The starting design is a 92-residue helical minibinder that lays its fourth helix across the strands of its target, ribosomal protein S18-alanine N-acetyltransferase.

Target sequence: MQVVPRLSVERMRYEDIATVQQIEREIFLSPWPKNAYASELSQNRQACYLVLRQGAVIVGYAGIWRVAQEAHVTTIGVRASDQRRGYGTALFAALIHRAYEMGARWITLEVRSSNLHAMRLYERFGFKEIGRRRGYYTDNGEDAVIMWSDSIHAPSFKRRFAQILSGIQAAGVGDSPPPEYPSS

Starting design: MDIKELKKFKEIIKQVKEKLGKSDEEQAIKMLDIIDENEELFEKFVKMAKDYDFDPSKFDVDDEKDLRRFFHILAVFAKEDPEMKEALKQMQ

Computed backbone of the complex, before any changes:
Amino acid sequence: MQVVPRLSVERMRYEDIATVQQIEREIFLSPWPKNAYASELSQNRQACYLVLRQGAVIVGYAGIWRVAQEAHVTTIGVRASDQRRGYGTALFAALIHRAYEMGARWITLEVRSSNLHAMRLYERFGFKEIGRRRGYYTDNGEDAVIMWSDSIHAPSFKRRFAQILSGIQAAGVGDSPPPEYPSS
Amino acid sequence: MDIKELKKFKEIIKQVKEKLGKSDEEQAIKMLDIIDENEELFEKFVKMAKDYDFDPSKFDVDDEKDLRRFFHILAVFAKEDPEMKEALKQMQ
């Protein structure tokens, strides 16, 4: 029997955009405008966009944008499968690694209040709910839950991150050497 | 629109720019300049801040949590508003 191809995380390229937008239309009611990804890749130097592949197939994507000392998850989506927690975990770990490289101190994001799976994933990484944006999602009037990390440079955050990284079976989760991890 | 509330937001933007200084976060300062110089963008920013239950009367620029909330809202506004996105493209 075939071995399932290994997951990898890579920087998004212009040729990936069409596939990313196809996935986005499957996941979200309000996808990004047609040229938004091309503009972000060429012009936004404070942003980083990633694709998750299983073998040659793009199965997820994510983006992060640094403003001041905050890195903001601008988008994250996985096509989903039996390995949903594996896909999201690999992508989110890669975003955290990029936040280190971009000089961020904190990471923040918004998530649907009904998306308990995503919230549990973010809680594993040490994110906490700190507030809500009322009625943000226009399709059903649902609130967005705002979640923050503690300082990503705190020793406790680094230990938690290192433990999660040790369980990830994906190449390219850090395209550069990650910040020094605590011993574990 | 409450004029007193708008004045408090103007004070907050000024305080945050002073806190950031010239050498620290040029992009964040540029974002705030764009918002401050365009009345329509400013009013849209204030409306978004109210959606996050941001209370300008309780804002303390020296409180880390208050600053983080402010920057969160600023980043979301810059991500979502088409006119703000276009103005940011003019940055080099």

From helix 4, binder H72 hydrogen-bonds to target T108 and E110, while binder R68 rests against target W106 and W148. A nearby loop sets binder Y52 against target R133 and I146. Both chains have an H72, so watch which is meant. All structures and binding changes here come from computer prediction, with nothing measured at the bench.

## Step 1: Y52K

Can lysine stand in for the binder's loop tyrosine? Y52K is predicted to bind worse. Tyrosine hydrogen-bonds to target E110 and lies against R133 and I146, whereas lysine finds no lasting partner. The binder shifts, and its R68 loses a salt bridge to target E70, suggesting that the ring helps seat the wider interface.

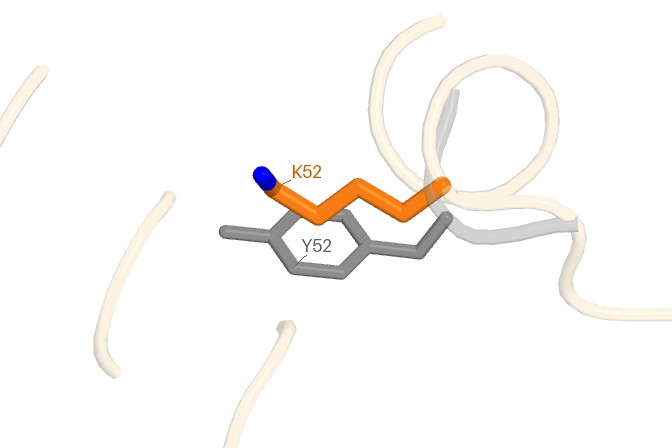
Y52K, with the old binder laid onto the new pose, the old side chain gray and the new one orange; target residues, blue in close-ups, are too distant to appear here. Here and below, any dashes link polar atoms that lie close in one sampled model; the description keeps to bonds found in a majority of the models.

## Step 2: R68Y

Would an aromatic ring on helix 4 suit the target's tryptophans? The predicted effect of R68Y is negative. Arginine combines contact with target W106 and W148, a salt bridge to E70 and a hydrogen bond to the S149 backbone. The tyrosine variant cannot be placed reliably, so the cause stays uncertain.

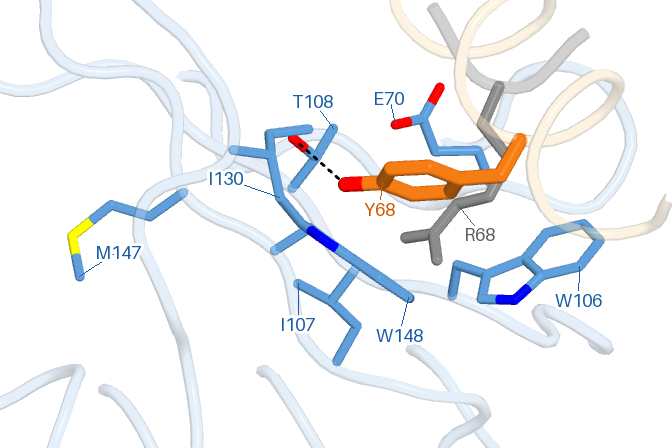
R68Y near target E70, W106 and W148.

## Step 3: K79T

Does binder position 79, late in helix 4, need a long side chain? K79T leaves predicted binding about the same. Lysine touches target W65 and T74, and threonine keeps only W65, so the T74 contact appears dispensable.

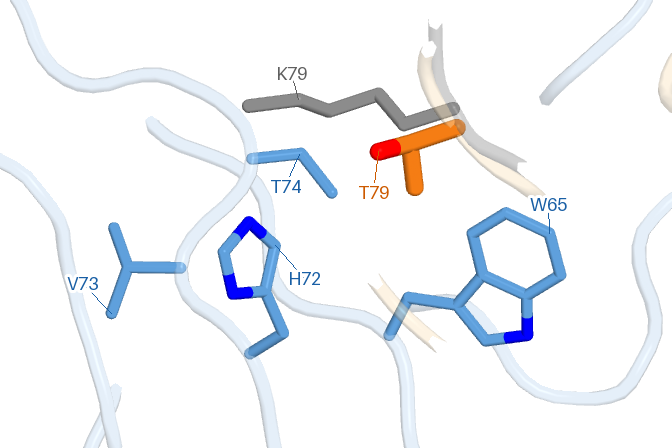
K79T beside target W65, H72 and T74.

## Step 4: H72F

What happens if the binder's central histidine becomes nonpolar? H72F is predicted to bind about as well as the parent sequence. Its hydrogen bonds to target T108 and E110 disappear, while phenylalanine fits against target H72, T108, I146 and W148. The new packing may offset the lost bonds.

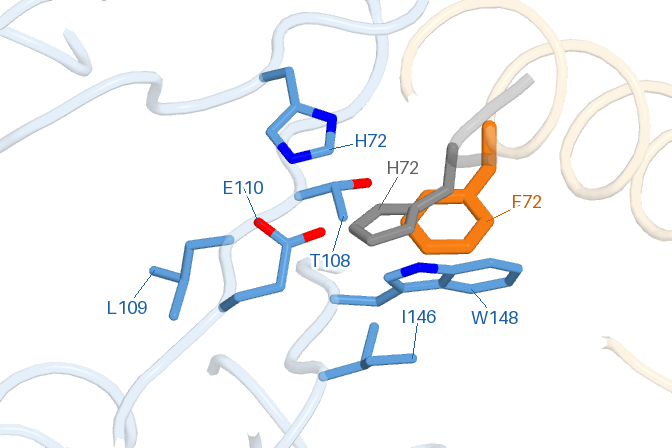
Binder H72F among target H72, T108, E110, I146 and W148.

## Step 5: A75L

Is more bulk useful a turn further along helix 4? The predicted effect of A75L is neutral. Alanine meets target V67 and H72, and leucine also reaches W65 and E70, without evident benefit. The starting design remains the parent sequence.

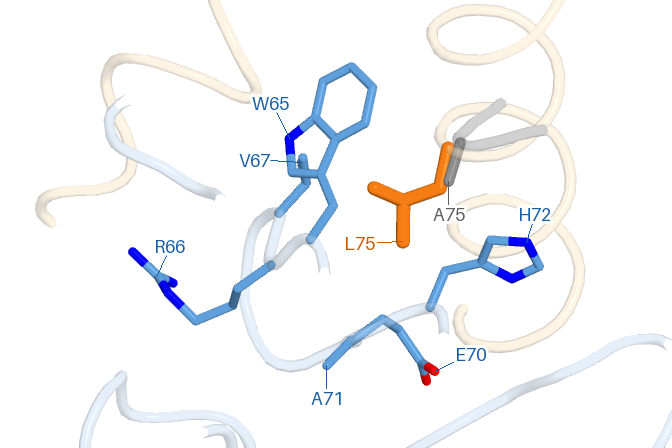
A75L with target W65, V67, E70 and H72.

## Step 6: F71K

How about trading a helix 4 phenylalanine for a charged residue? F71K is predicted to bind better and enters the parent sequence. Phenylalanine leans on target A68, while lysine hydrogen-bonds to neighboring Q69, so a polar tip may suit this target loop. Binder H72 also gains a hydrogen bond to target W148, although binder E64 and R68 lose salt bridges and binder Y52 loses its bond to target E110. No single contact clearly accounts for the gain.

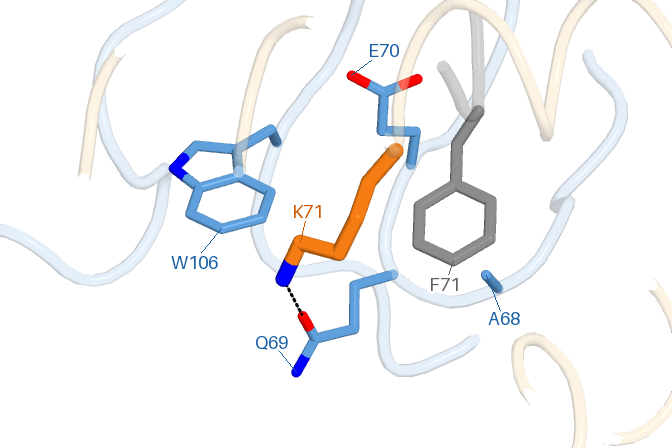
F71K near target A68, Q69 and E70.

## Step 7: Y52F

Does the binder's loop tyrosine need its hydroxyl? Y52F makes no appreciable difference to predicted binding. Phenylalanine preserves the contact with target R133 and adds I146, suggesting that the ring is the useful part. The parent sequence keeps tyrosine.

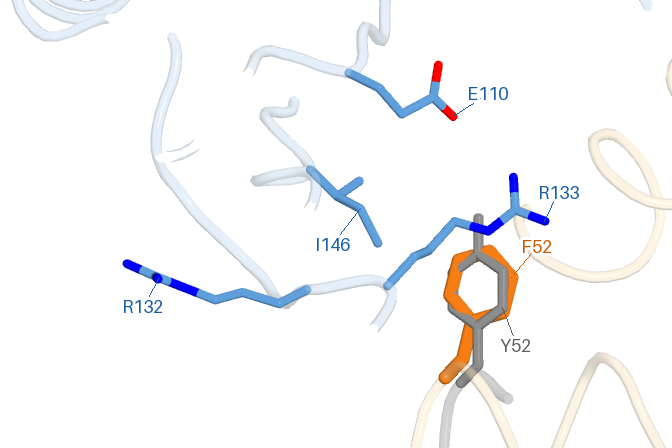
Y52F beside target E110, R133 and I146.

## Step 8: A75V

How does valine fare at binder position 75? A75V is predicted to bind worse. It keeps alanine's contact with target V67 and adds target H72, but binder K71 and H72 lose hydrogen bonds to target Q69 and E70, respectively. Since the earlier parent sequence tolerates leucine, size alone is an unlikely cause. Valine's branching near the backbone may fit this helix poorly.

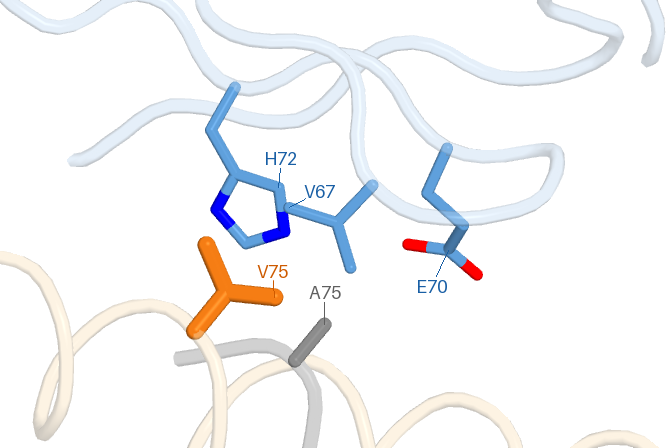
A75V with target V67, E70 and H72.

## Step 9: K89H

Over on helix 5, can histidine replace lysine? For K89H the predicted effect is negative. Lysine forms a salt bridge with target E40 and touches N44 and W65. Histidine retains only N44, plausibly because it is shorter and mostly uncharged.

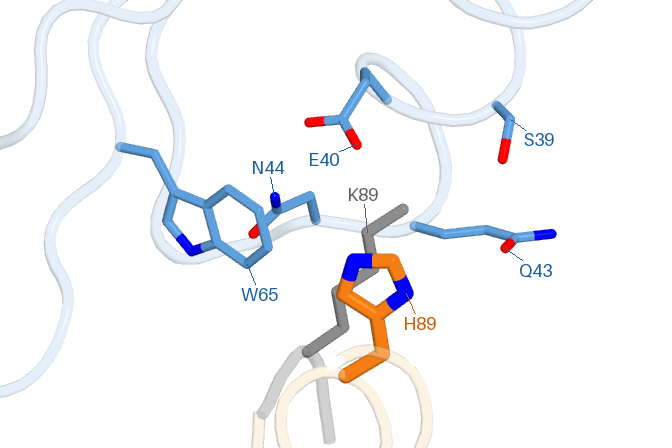
K89H near target E40, N44 and W65.

## Step 10: R69M

What if a helix 4 arginine gives way to a hydrophobic chain? R69M is predicted to bind better and is carried forward with F71K. Arginine only grazes target W148, whereas methionine settles against I130, G131 and I146, a patch that likely prefers a nonpolar partner. Elsewhere, binder D51 gains a salt bridge to target R133, and binder K71 lets go of target Q69.

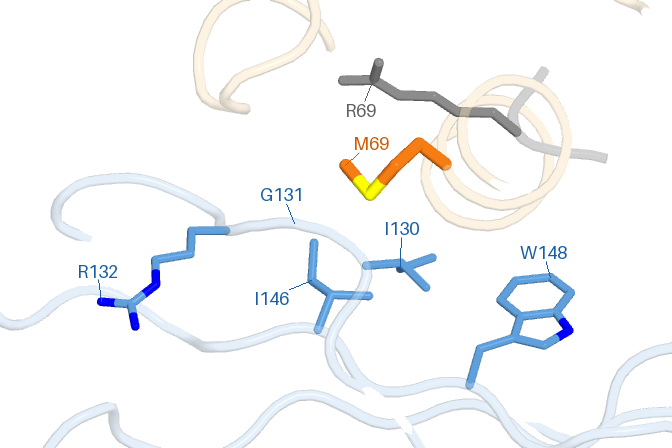
R69M with target I130, G131, I146 and W148.

## Step 11: R68H

Can histidine do the work of binder R68? With R68H, predicted binding is essentially unchanged, and arginine stays. Histidine gives up a salt bridge to target D150, but keeps touching W148 and hydrogen-bonds to E70 and W106, apparently an even exchange.

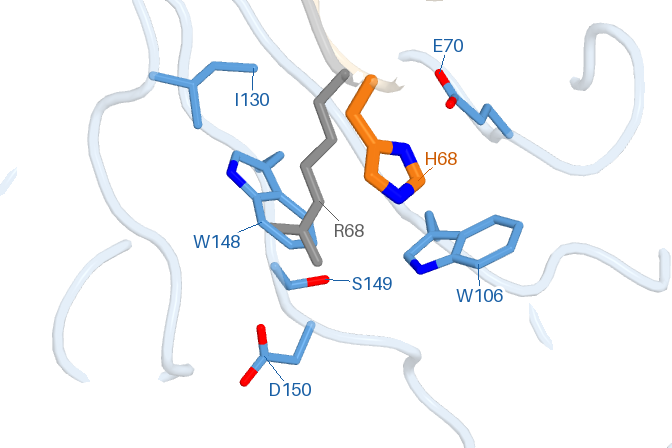
R68H among target E70, W106, W148 and D150.

## Step 12: M69L

Does the shape of the hydrophobic residue at binder position 69 matter? The predicted effect of M69L is positive, so leucine joins the parent sequence. It retains target G131 while losing methionine's contacts with I130 and I146. Binder K71 swaps a salt bridge with target E70 for contact with W148, and binder E25 no longer sits near the like-charged target E70. These adjustments may help, since leucine's own contacts do not explain the gain.

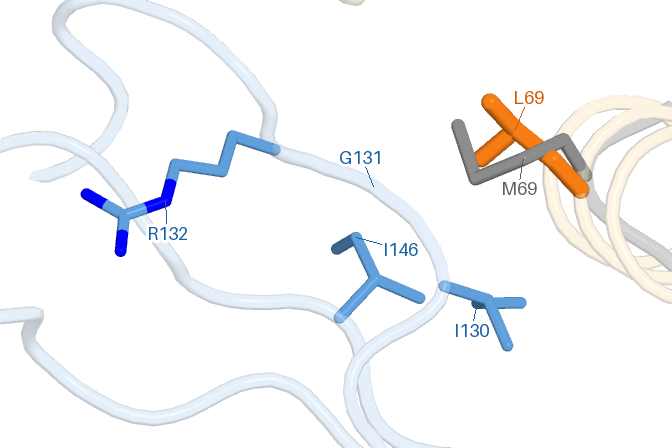
M69L beside target I130, G131 and I146.

## Step 13: D51L

How much does the charge of binder D51, on helix 3, contribute? D51L is predicted to bind much as before and is not adopted. Leucine replaces the salt bridge to target R133 with packing, and the backbone hydrogen bond to target R134 survives. The charge seems optional.

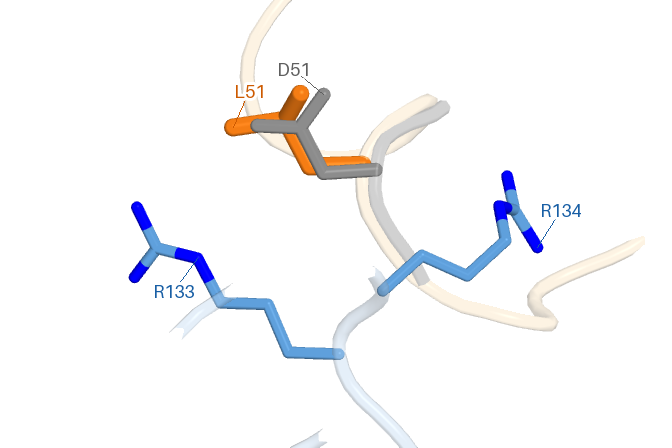
D51L with target R133 and R134.

## Step 14: E25K

What does reversing a charge in the binder's first loop do? E25K is predicted to bind worse. Glutamate lies against target W106, while lysine moves to Q69. Binder D24 loses its backbone hydrogen bond to target Q69, binder R68 its salt bridge to target D150, and binder K71 its contact with target W148. These losses seem to outweigh the new contacts, which include binder K71 pairing with target E70.

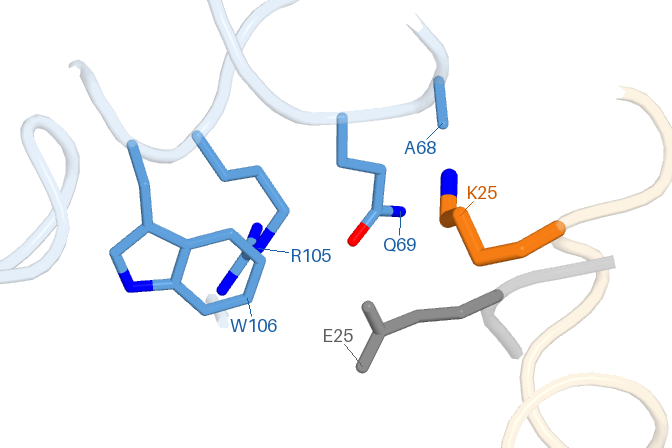
E25K near target Q69, R105 and W106.

## Step 15: Y52F

Now that binder Y52 hydrogen-bonds to target R133, does its hydroxyl count? The predicted effect of Y52F is again neutral, and tyrosine remains. That bond goes, but the ring still meets target R133 and I146, and the backbone still bonds to R134.

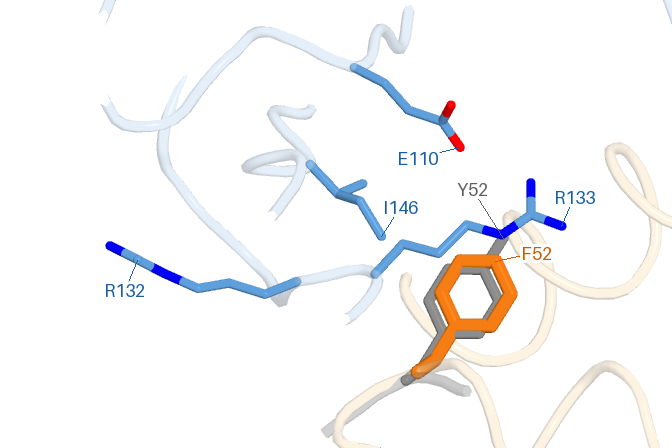
Y52F with target R132, R133 and I146.

## Step 16: Y52E

Would a negative charge at binder position 52 suit the target's nearby arginines? Y52E is predicted to bind far worse. The ring that lies against target R133 and I146 is gone, and no trustworthy arrangement of the complex emerges. Taken with lysine and phenylalanine, this suggests that neither charge can substitute for aromatic packing here.

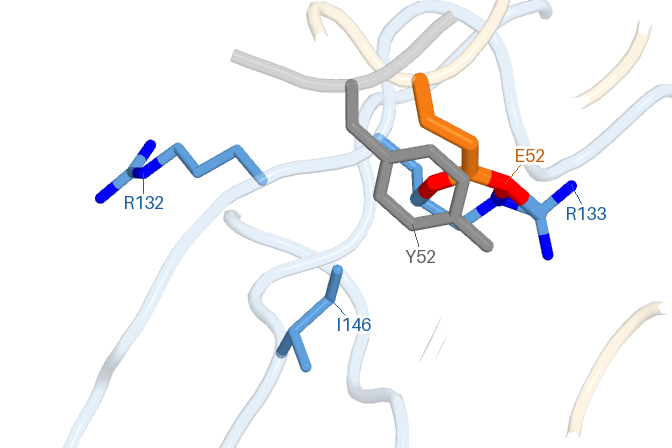
Y52E near target R132, R133 and I146.

## The resulting design

The best design carries F71K and R69L, the latter reached through methionine, and is predicted to bind far better than the start, with a confidently modelled interface.

Final sequence: MDIKELKKFKEIIKQVKEKLGKSDEEQAIKMLDIIDENEELFEKFVKMAKDYDFDPSKFDVDDEKDLRLFKHILAVFAKEDPEMKEALKQMQ

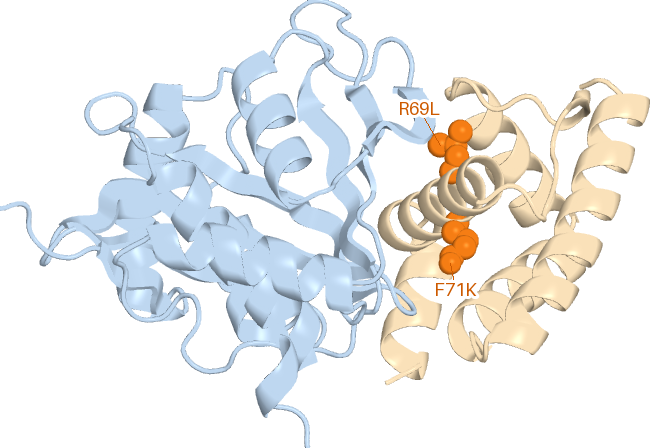
The whole final complex, with the target pale blue, the binder pale orange and the edited side chains L69 and K71 as orange spheres.

## What this target wants

The predictions favor a binder anchored by helix 4 and the loop around position 52. On the helix, they favor a nonpolar residue at 69, with leucine the best tried, facing target G131, and lysine over phenylalanine at 71. Binder position 68 accepts arginine or histidine beside target W148, and 72 accepts histidine or phenylalanine against target T108 and I146. Alanine or leucine serves at binder position 75, and lysine or threonine at 79. In the loop, position 52 calls for an aromatic ring against target R133 and I146, with the hydroxyl optional.

In the binder, the predictions disfavor lysine and especially glutamate at 52, tyrosine at 68 and valine at 75, along with the edits E25K and K89H. They do not reliably reward extra contacts or salt bridges, so each edit is best judged by what it does across the whole interface.